# Mutating a nanobody against a DUF86 domain-containing protein

The nanobody covered a mostly helical surface of its target, a DUF86 domain-containing protein from Micrococcales. One helical stretch presented prolines, leucines, a valine and an alanine, with arginines and other polar residues around them. All structures and outcomes described here were computed, and none was measured.

Target sequence: MRPESAAHLWDAAEAARTVHGFVADRTEAAFMADLMLRSAVERQLEILGEALNRLRNEDPETAARVPDLDRIVGMRNVIAHEYGDIDYAIVWAAVTRRVPTLLPVLQALLERAGSAPEVAEGSPVDRGPSS

Starting nanobody: QVQLVESGGGLVQPGGSLRLSCAASGFTLSKYVSAWFRQAPGKEREGVSWLSIDGKLTTYVDSVKDRFTISRHNANNTVYLQMNMLKPEDTAIYYCAAIDVFDDSGSSGLTYYWGQGTQVTVSS

This is the structural model for those sequences.
């Protein structure tokens, strides 16, 4: 995994974790009634979608392992372009049904990136005693 | 020959509890994201709960949060779903899944391994 991919995965995981936390103890009715909460969720979904879009462009092999990536990126495009009234029921469904799948997958991908970084330093196989 | 076998389903009254088990053979569950899905009659299969590979992160869909708990016992290669305060809406076939995030076979994307399902019925 490339260092840039790990950074994008980290940004996505942080945004996903944040938005998951924002709605953890809320009902859909409370979400629909709370402009500040909706704005905070929109912002985190925009950050999430941007991070995943960069991952898709720069490391499509890793991006293919991220569930619902195209749908989440597409939602970011709608929010970023302000195409009239946002259907916040669709936003709610995305956060409460899709993000829970996403978080463990992002964590798994990040753990693999973190567990392999020093393997290349002076591999023991290269220091045969013949010299 | 990867195999997942669910058990522990049955008929229970509203407010009751059940514990589902999913025993894996042919592979090690702790190398996969573990998950439970369910499918009610006439509906699409939906995810319910997920457990990260290292076992430290659990996630739940909103409708079961604080009522269901996913866990894994690595020694017996089994993942569990503890279901408390059951409601008629929880009636479904429940499926265990193991999700291969690091598909080493050369295929791209996620690979899902599914159990055969166990029926949960919540009725008075």
């Amino acid at each position: 995994m490339r260092p840039e991919s790990a950074a994008h995965l980290w940004d996505a995981a942080e945004a996903a974790r944040t938005v998951h936390g924002f709605v953890a103890d809320r009902t859909e009715a409370a979400f629909m009634a709370d402009l500040m909460l909706r704005s905070a969720v929109e912002r985190q979904l925009e950050i999430l979608g941007e991070a995943l879009n960069r991952l898709r462009n720069e490391d499509p092999e890793t991006a293919a392992r991220v569930p619902d990536l195209d749908r989440i990126v597409g939602m970011r495009n709608v929010i970023a372009h302000e195409y009239g009234d946002i259907d916040y029921a669709i936003v709610w469904a995305a956060v409460t049904r899709r993000v829970p799948t996403l978080l463990p997958v992002l964590q798994a991908l990040l753990e693999r990136a973190g567990s392999a970084p020093e393997v290349a330093e002076g591999s023991p196989v290269d220091r045969g005693p013949s010299s | 020959q990867v195999q997942l076998v669910e058990s522990g389903g049955g008929l229970v009254q509203p407010g009751g509890s059940l514990r589902l088990s999913c025993a894996a053979s042919g592979f090690t569950l702790s190398k996969y994201v573990s998950a439970w899905f369910r499918q009610a009659p006439g509906k699409e299969r939906e995810g319910v709960s997920w457990l990260s590979i290292d076992g430290k992160l659990t996630t739940y869909v909103d409708s079961v949060k604080d009522r269901f708990t996913i866990s894994r016992h690595n020694a017996n290669n089994t993942v569990y779903l503890q279901m408390n305060m059951l409601k008629p809406e929880d009636t479904a076939i429940y499926y265990c899944a193991a999700i291969d995030v690091f598909d080493d076979s050369g295929s791209s994307g996620l690979t899902y391994y599914w159990g055969q399902g166990t029926q949960v019925t919540v009725s008075s």

Residues are numbered sequentially along each chain, without an antibody numbering scheme. Each trial was made on the best design so far and compared with it.

## Trial 1: L57F and T59S

In the binder's CDR2, L57 lay against target L103, P104 and Q107, while T59 touched target P100 and L103 and hydrogen-bonded to the P100 backbone. The double mutant was predicted to bind far worse and was dropped. It had no reliable pose, and the effects of the added ring and the lost methyl group could not be separated.

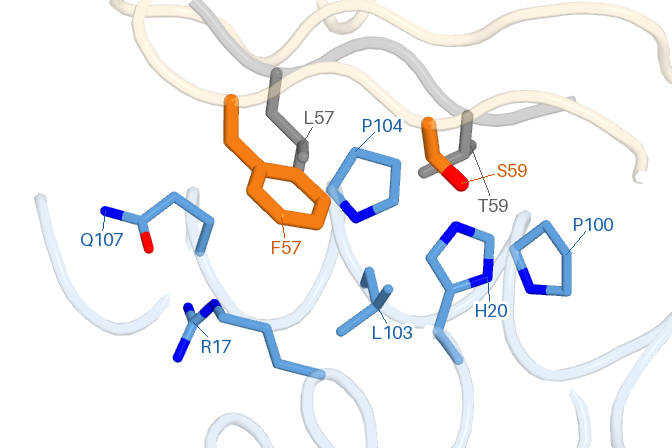
L57F and T59S near target P100, L103, P104 and Q107, with old side chains gray, new ones orange and target residues blue. Dashes in these pictures mark polar contacts in a single prediction; the text counts only contacts that most of the models share.

## Trial 2: K31S and G106S

Neither K31 in CDR1 nor G106 in CDR3 had a consistent contact with the target. The modelled interface improved, and both mutations were carried forward.

The serines made no lasting contacts either. Elsewhere, the backbone of binder G109 gained a hydrogen bond to target R65, while binder D54 and L110 lost their packing against target E111 and V105, respectively. An indirect effect on loop shape seemed plausible, but neither mutation could be credited alone.

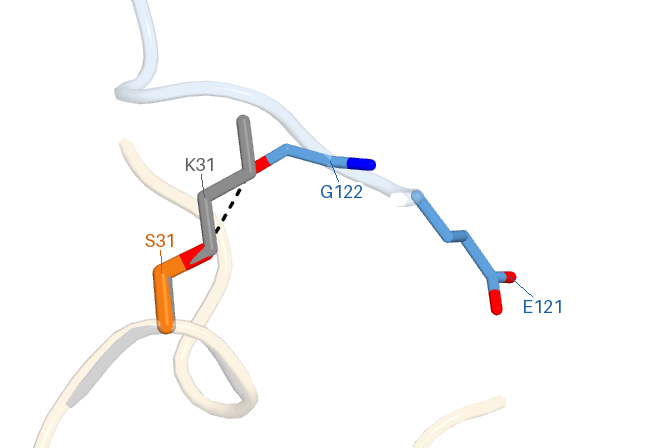
K31S near target E121 and G122, with the two binders superposed.

## Trial 3: L57D and T59F

Binder L57 now rested on target L103 and P104, and binder T59 retained its packing and its hydrogen bond to target P100. Replacing both made the modelled interaction much weaker, and the pair was discarded. No dependable pose emerged. A charge beside nonpolar residues, a bulky ring in place of a hydroxyl, or both could have been responsible.

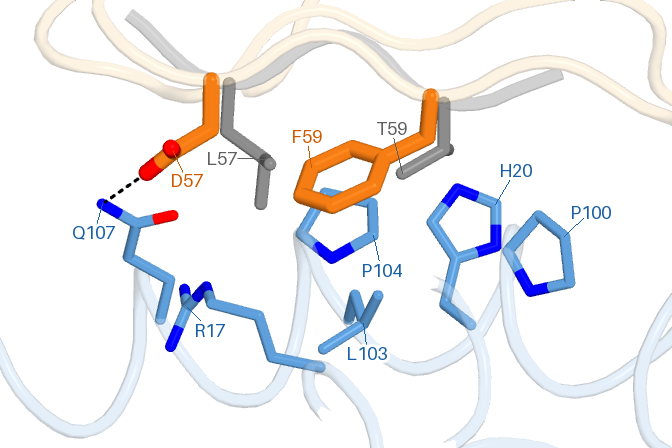
L57D and T59F beside target H20, P100, L103 and P104.

## Trial 4: F27W and S31H

The CDR1 residues F27 and S31 had no stable partners on the target. This variant was a far poorer predicted binder and was not kept. It could not be placed with confidence, and the earlier contacts offered no explanation.

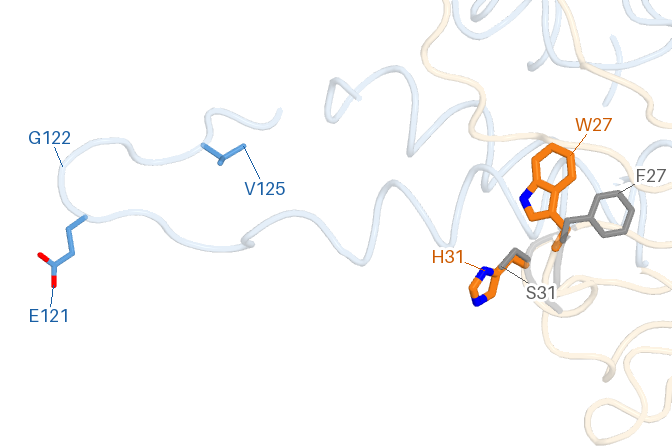
F27W and S31H with target E121, G122 and V125.

## Trial 5: D104R

D104 in CDR3 formed a salt bridge with target R65. Reversing its charge was predicted to weaken binding greatly, so the aspartate stayed. There was no trustworthy pose to inspect, but an arginine here would probably have been repelled by R65.

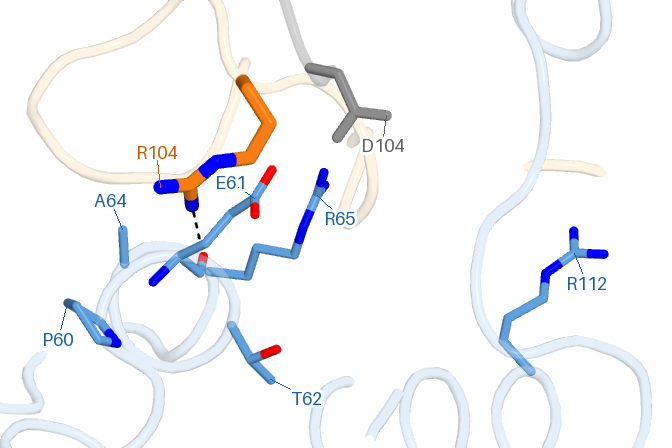
D104R near target E61, R65 and R112.

## Trial 6: D54E

D54 in CDR2 hydrogen-bonded to target Q107 and sat near the like charge of target E111. With glutamate, the modelled interface deteriorated sharply, and the mutation was rejected. The pose became uncertain. One extra methylene may have spoiled the hydrogen bond geometry or brought the negative charges closer together.

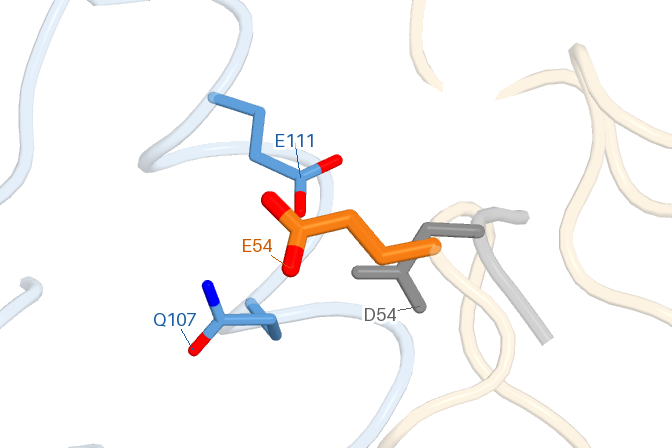
D54E beside target Q107 and E111.

## Trial 7: D103N

D103 in CDR3 only grazed target R65. Swapping the acid for an amide left predicted binding about the same, and the best design so far was unchanged. The N103 backbone hydrogen-bonded to R65, binder G109 lost its bond to that arginine, and binder L110 regained contact with target V105. These shifts may have roughly cancelled.

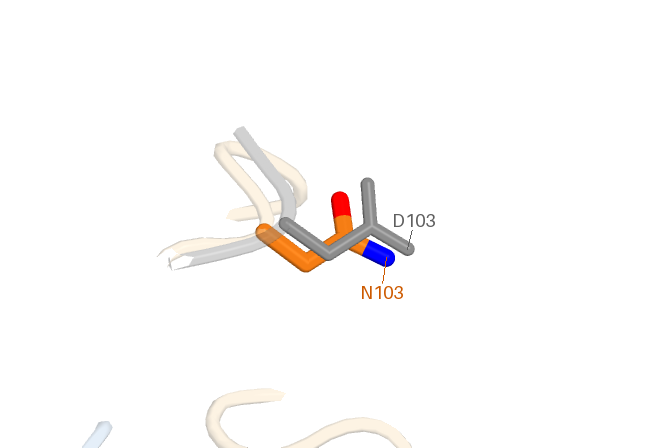
D103N in the binder, with no target residue close enough to be drawn.

## Trial 8: F27Y and V101L

Binder F27 had no regular target contact, whereas V101 in CDR3 nestled against target V105, A108 and L109 and made a backbone hydrogen bond to target R65. The pair was predicted to bind much worse and was set aside. No convincing pose remained. Leucine may have fitted the valine's site poorly, although this trial did not isolate it.

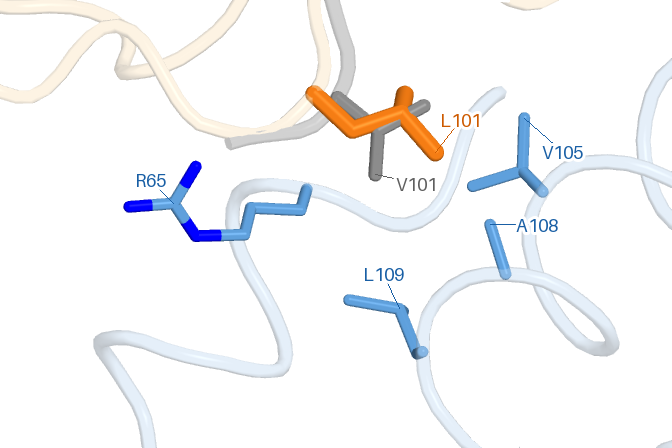
V101L overlaid on the earlier pose, among target R65, V105, A108 and L109.

## Trial 9: S31H and L57M

Binder S31 lacked a steady partner, and binder L57 covered target L103 and P104. The modelled interaction became far weaker, and neither mutation was retained. The variant had no well-defined placement. Flexible methionine might have packed less well than branched leucine, but the histidine could equally have been at fault.

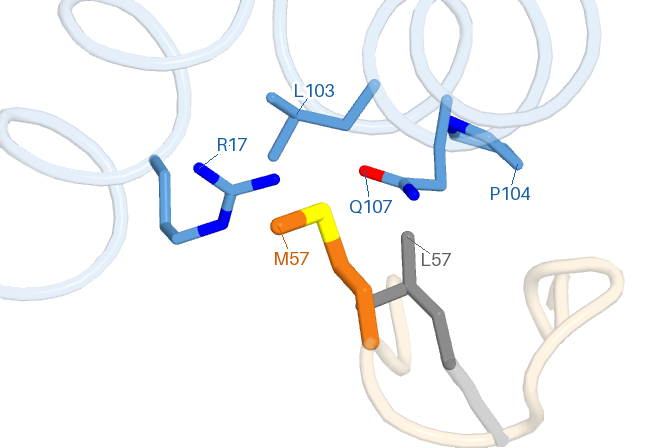
L57M near target R17, L103, P104 and Q107.

## Trial 10: G26V and D103Y

G26 in CDR1 made no persistent target contact, and D103 in CDR3 just brushed target R65. The result was a much poorer predicted binder, which was dropped. Its pose was unreliable, and such sparse original contacts did not explain the loss.

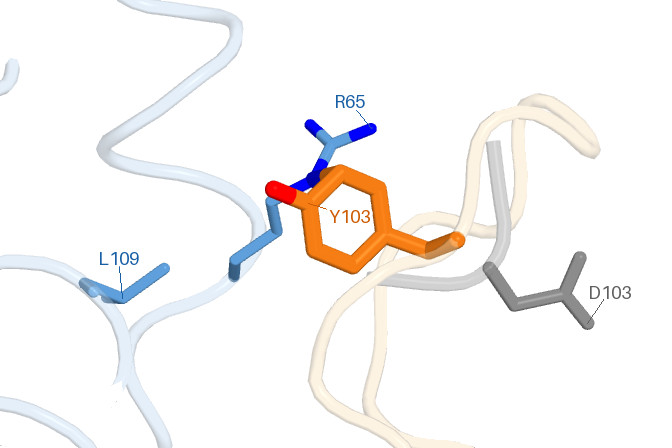
D103Y with target R65 and L109.

## Trial 11: F27Y

Binder F27, which had no firm contact with the target, was now mutated alone. The modelled interaction was essentially unchanged, and the mutation was not adopted. Y27 found no steady partner either; binder L110 picked up target V105, and binder G109 lost its hydrogen bond to target R65. This tolerance pointed to V101L as the likelier cause of the loss in trial 8.

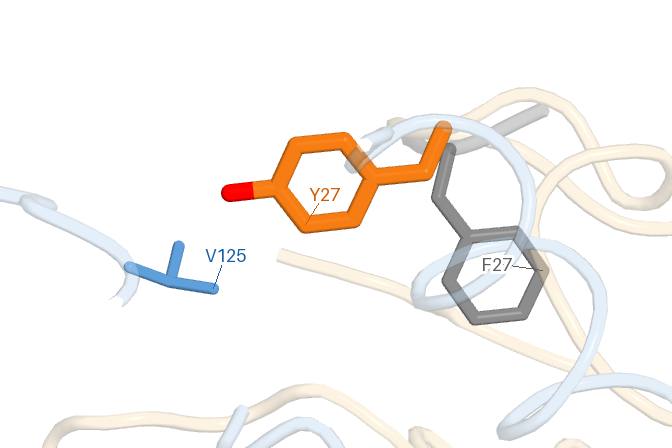
F27Y with target V125.

## Trial 12: T59V

Binder T59 touched target P100 and L103 and hydrogen-bonded to the P100 backbone. Valine was predicted to weaken binding severely, so threonine remained. No credible pose was found. Because valine has nearly the same shape, with a methyl in place of the hydroxyl, the missing hydrogen bond was the likely cause.

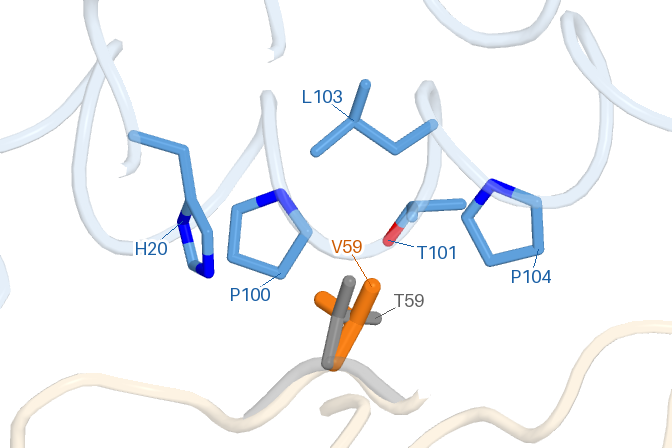
T59V overlaid on the earlier pose, near target H20, P100, L103 and P104.

## Trial 13: V101E

The side chain of binder V101 sat against target V105, A108 and L109. The modelled interface deteriorated greatly with glutamate, and the valine was kept. The variant could not be positioned reliably. Burying a carboxylate against these nonpolar residues would probably have stripped away its water with little compensation.

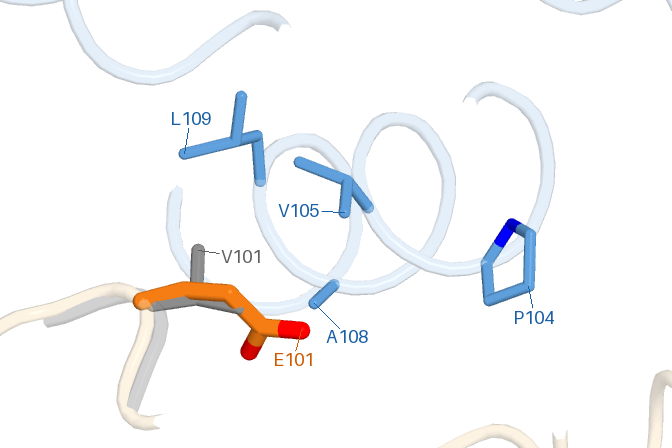
V101E overlaid on the earlier pose, beside target P104, V105, A108 and L109.

## Trial 14: L57S

Binder L57 made hydrophobic contacts with target L103 and P104. The serine variant was predicted to bind far worse and was discarded. It gave no clear pose, and a small polar side chain probably could not cover the patch that leucine had buried.

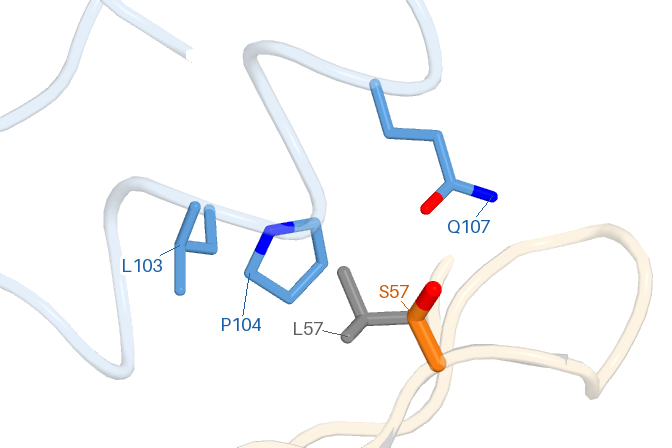
L57S overlaid on the earlier pose, beside target L103, P104 and Q107.

## Trial 15: F27Y and D104G

Binder F27 had no lasting target contact, while binder D104 paired with target R65. Together the mutations made the modelled interaction much weaker, and both were left behind. The pose was again in doubt. Since F27Y alone had been neutral, suspicion fell on D104G, which removed the carboxylate and may have loosened CDR3.

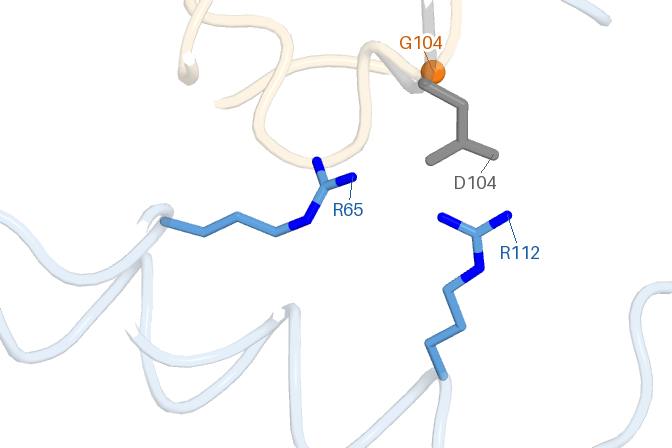
D104G overlaid on the earlier pose, near target R65 and R112.

## Trial 16: F102G

The ring of F102 in CDR3 leaned on target A108, L109 and R112. Removing it was predicted to strengthen binding, and this variant became the best design so far.

G102 only skimmed target R65 and R112. The backbone of binder S31 gained a hydrogen bond to R112, and binder D104 traded its R65 salt bridge for a hydrogen bond to the backbone of target M1. Binder V101 lost its backbone bond to R65, and binder T59 no longer touched target L103. Glycine may have let the loops settle differently around R112, outweighing the lost contacts.

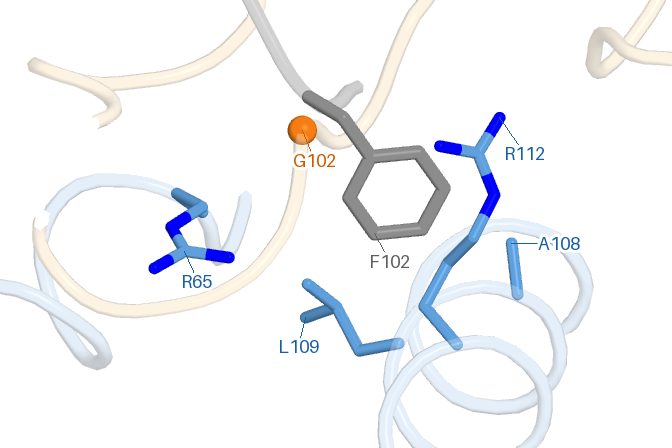
F102G among target R65, A108, L109 and R112.

## Trial 17: G102L

Binder G102 made only glancing contact with target R65 and R112. Leucine gave a far poorer predicted binder, so glycine stayed. No secure pose was obtained. Size alone could not explain this, since the larger phenylalanine had been accommodated; branched leucine perhaps offered neither the flat face of a ring nor the backbone freedom of glycine.

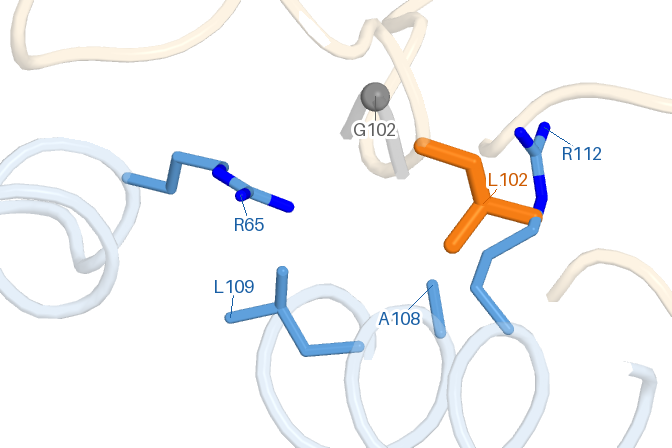
G102L overlaid on the earlier pose, among target R65, A108, L109 and R112.

## Trial 18: D54E and V101L

Binder D54 now scarcely reached target Q107, and binder V101 rested against target A108 and L109. The modelled interface deteriorated badly, and the pair was rejected. The pose could not be trusted. Either longer side chain could have contributed, as D54E had been harmful alone and V101L had been suspect in trial 8.

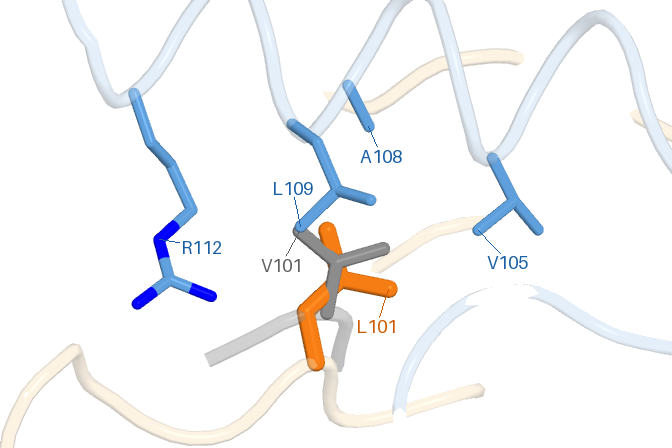
V101L beside target V105, A108, L109 and R112.

## The final design: K31S, F102G and G106S

The best design overall came from trial 16. It was predicted to bind far better than the starting nanobody, and its interface was modelled with moderate confidence.

Final sequence: QVQLVESGGGLVQPGGSLRLSCAASGFTLSSYVSAWFRQAPGKEREGVSWLSIDGKLTTYVDSVKDRFTISRHNANNTVYLQMNMLKPEDTAIYYCAAIDVGDDSSSSGLTYYWGQGTQVTVSS

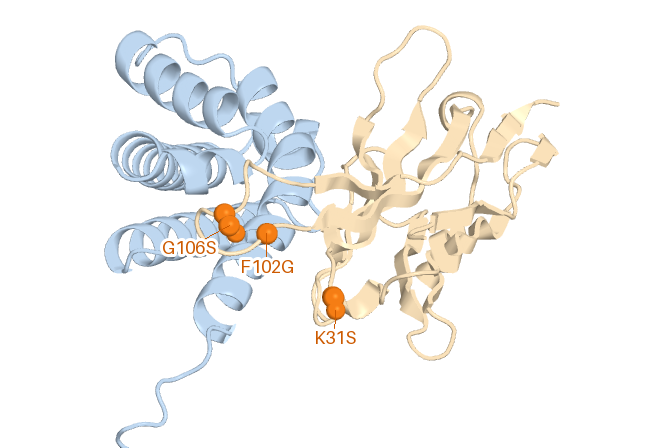
The whole final complex, with the target pale blue, the binder pale orange and the mutations K31S, F102G and G106S as orange spheres.

## What this target wanted from a binder

The predictions favored close-fitting nonpolar side chains along the target helix from P100 to L109. Binder V33, W50 and L57 gathered around target P104, binder I53 and V101 covered target A108, and binder L110 met target R65, P67 and V105. Of these, only L57 and V101 were varied, and every variant replacing either was predicted to bind far worse. Binder position 59 favored threonine, probably for its hydrogen bond to the target P100 backbone.

Near target R65 and R112, the predictions favored an acidic CDR3 with glycine at 102. In the final model, binder D100 formed a salt bridge with R112, the binder S31 backbone bonded to the same arginine, and binder D104 reached target M1. The serines at binder positions 31 and 106 were supported only as a pair.

The predictions argued against a small polar residue at binder position 57, loss of the hydroxyl at 59, a negative charge at 101, a longer acid at 54, leucine at 102 and a positive charge at 104.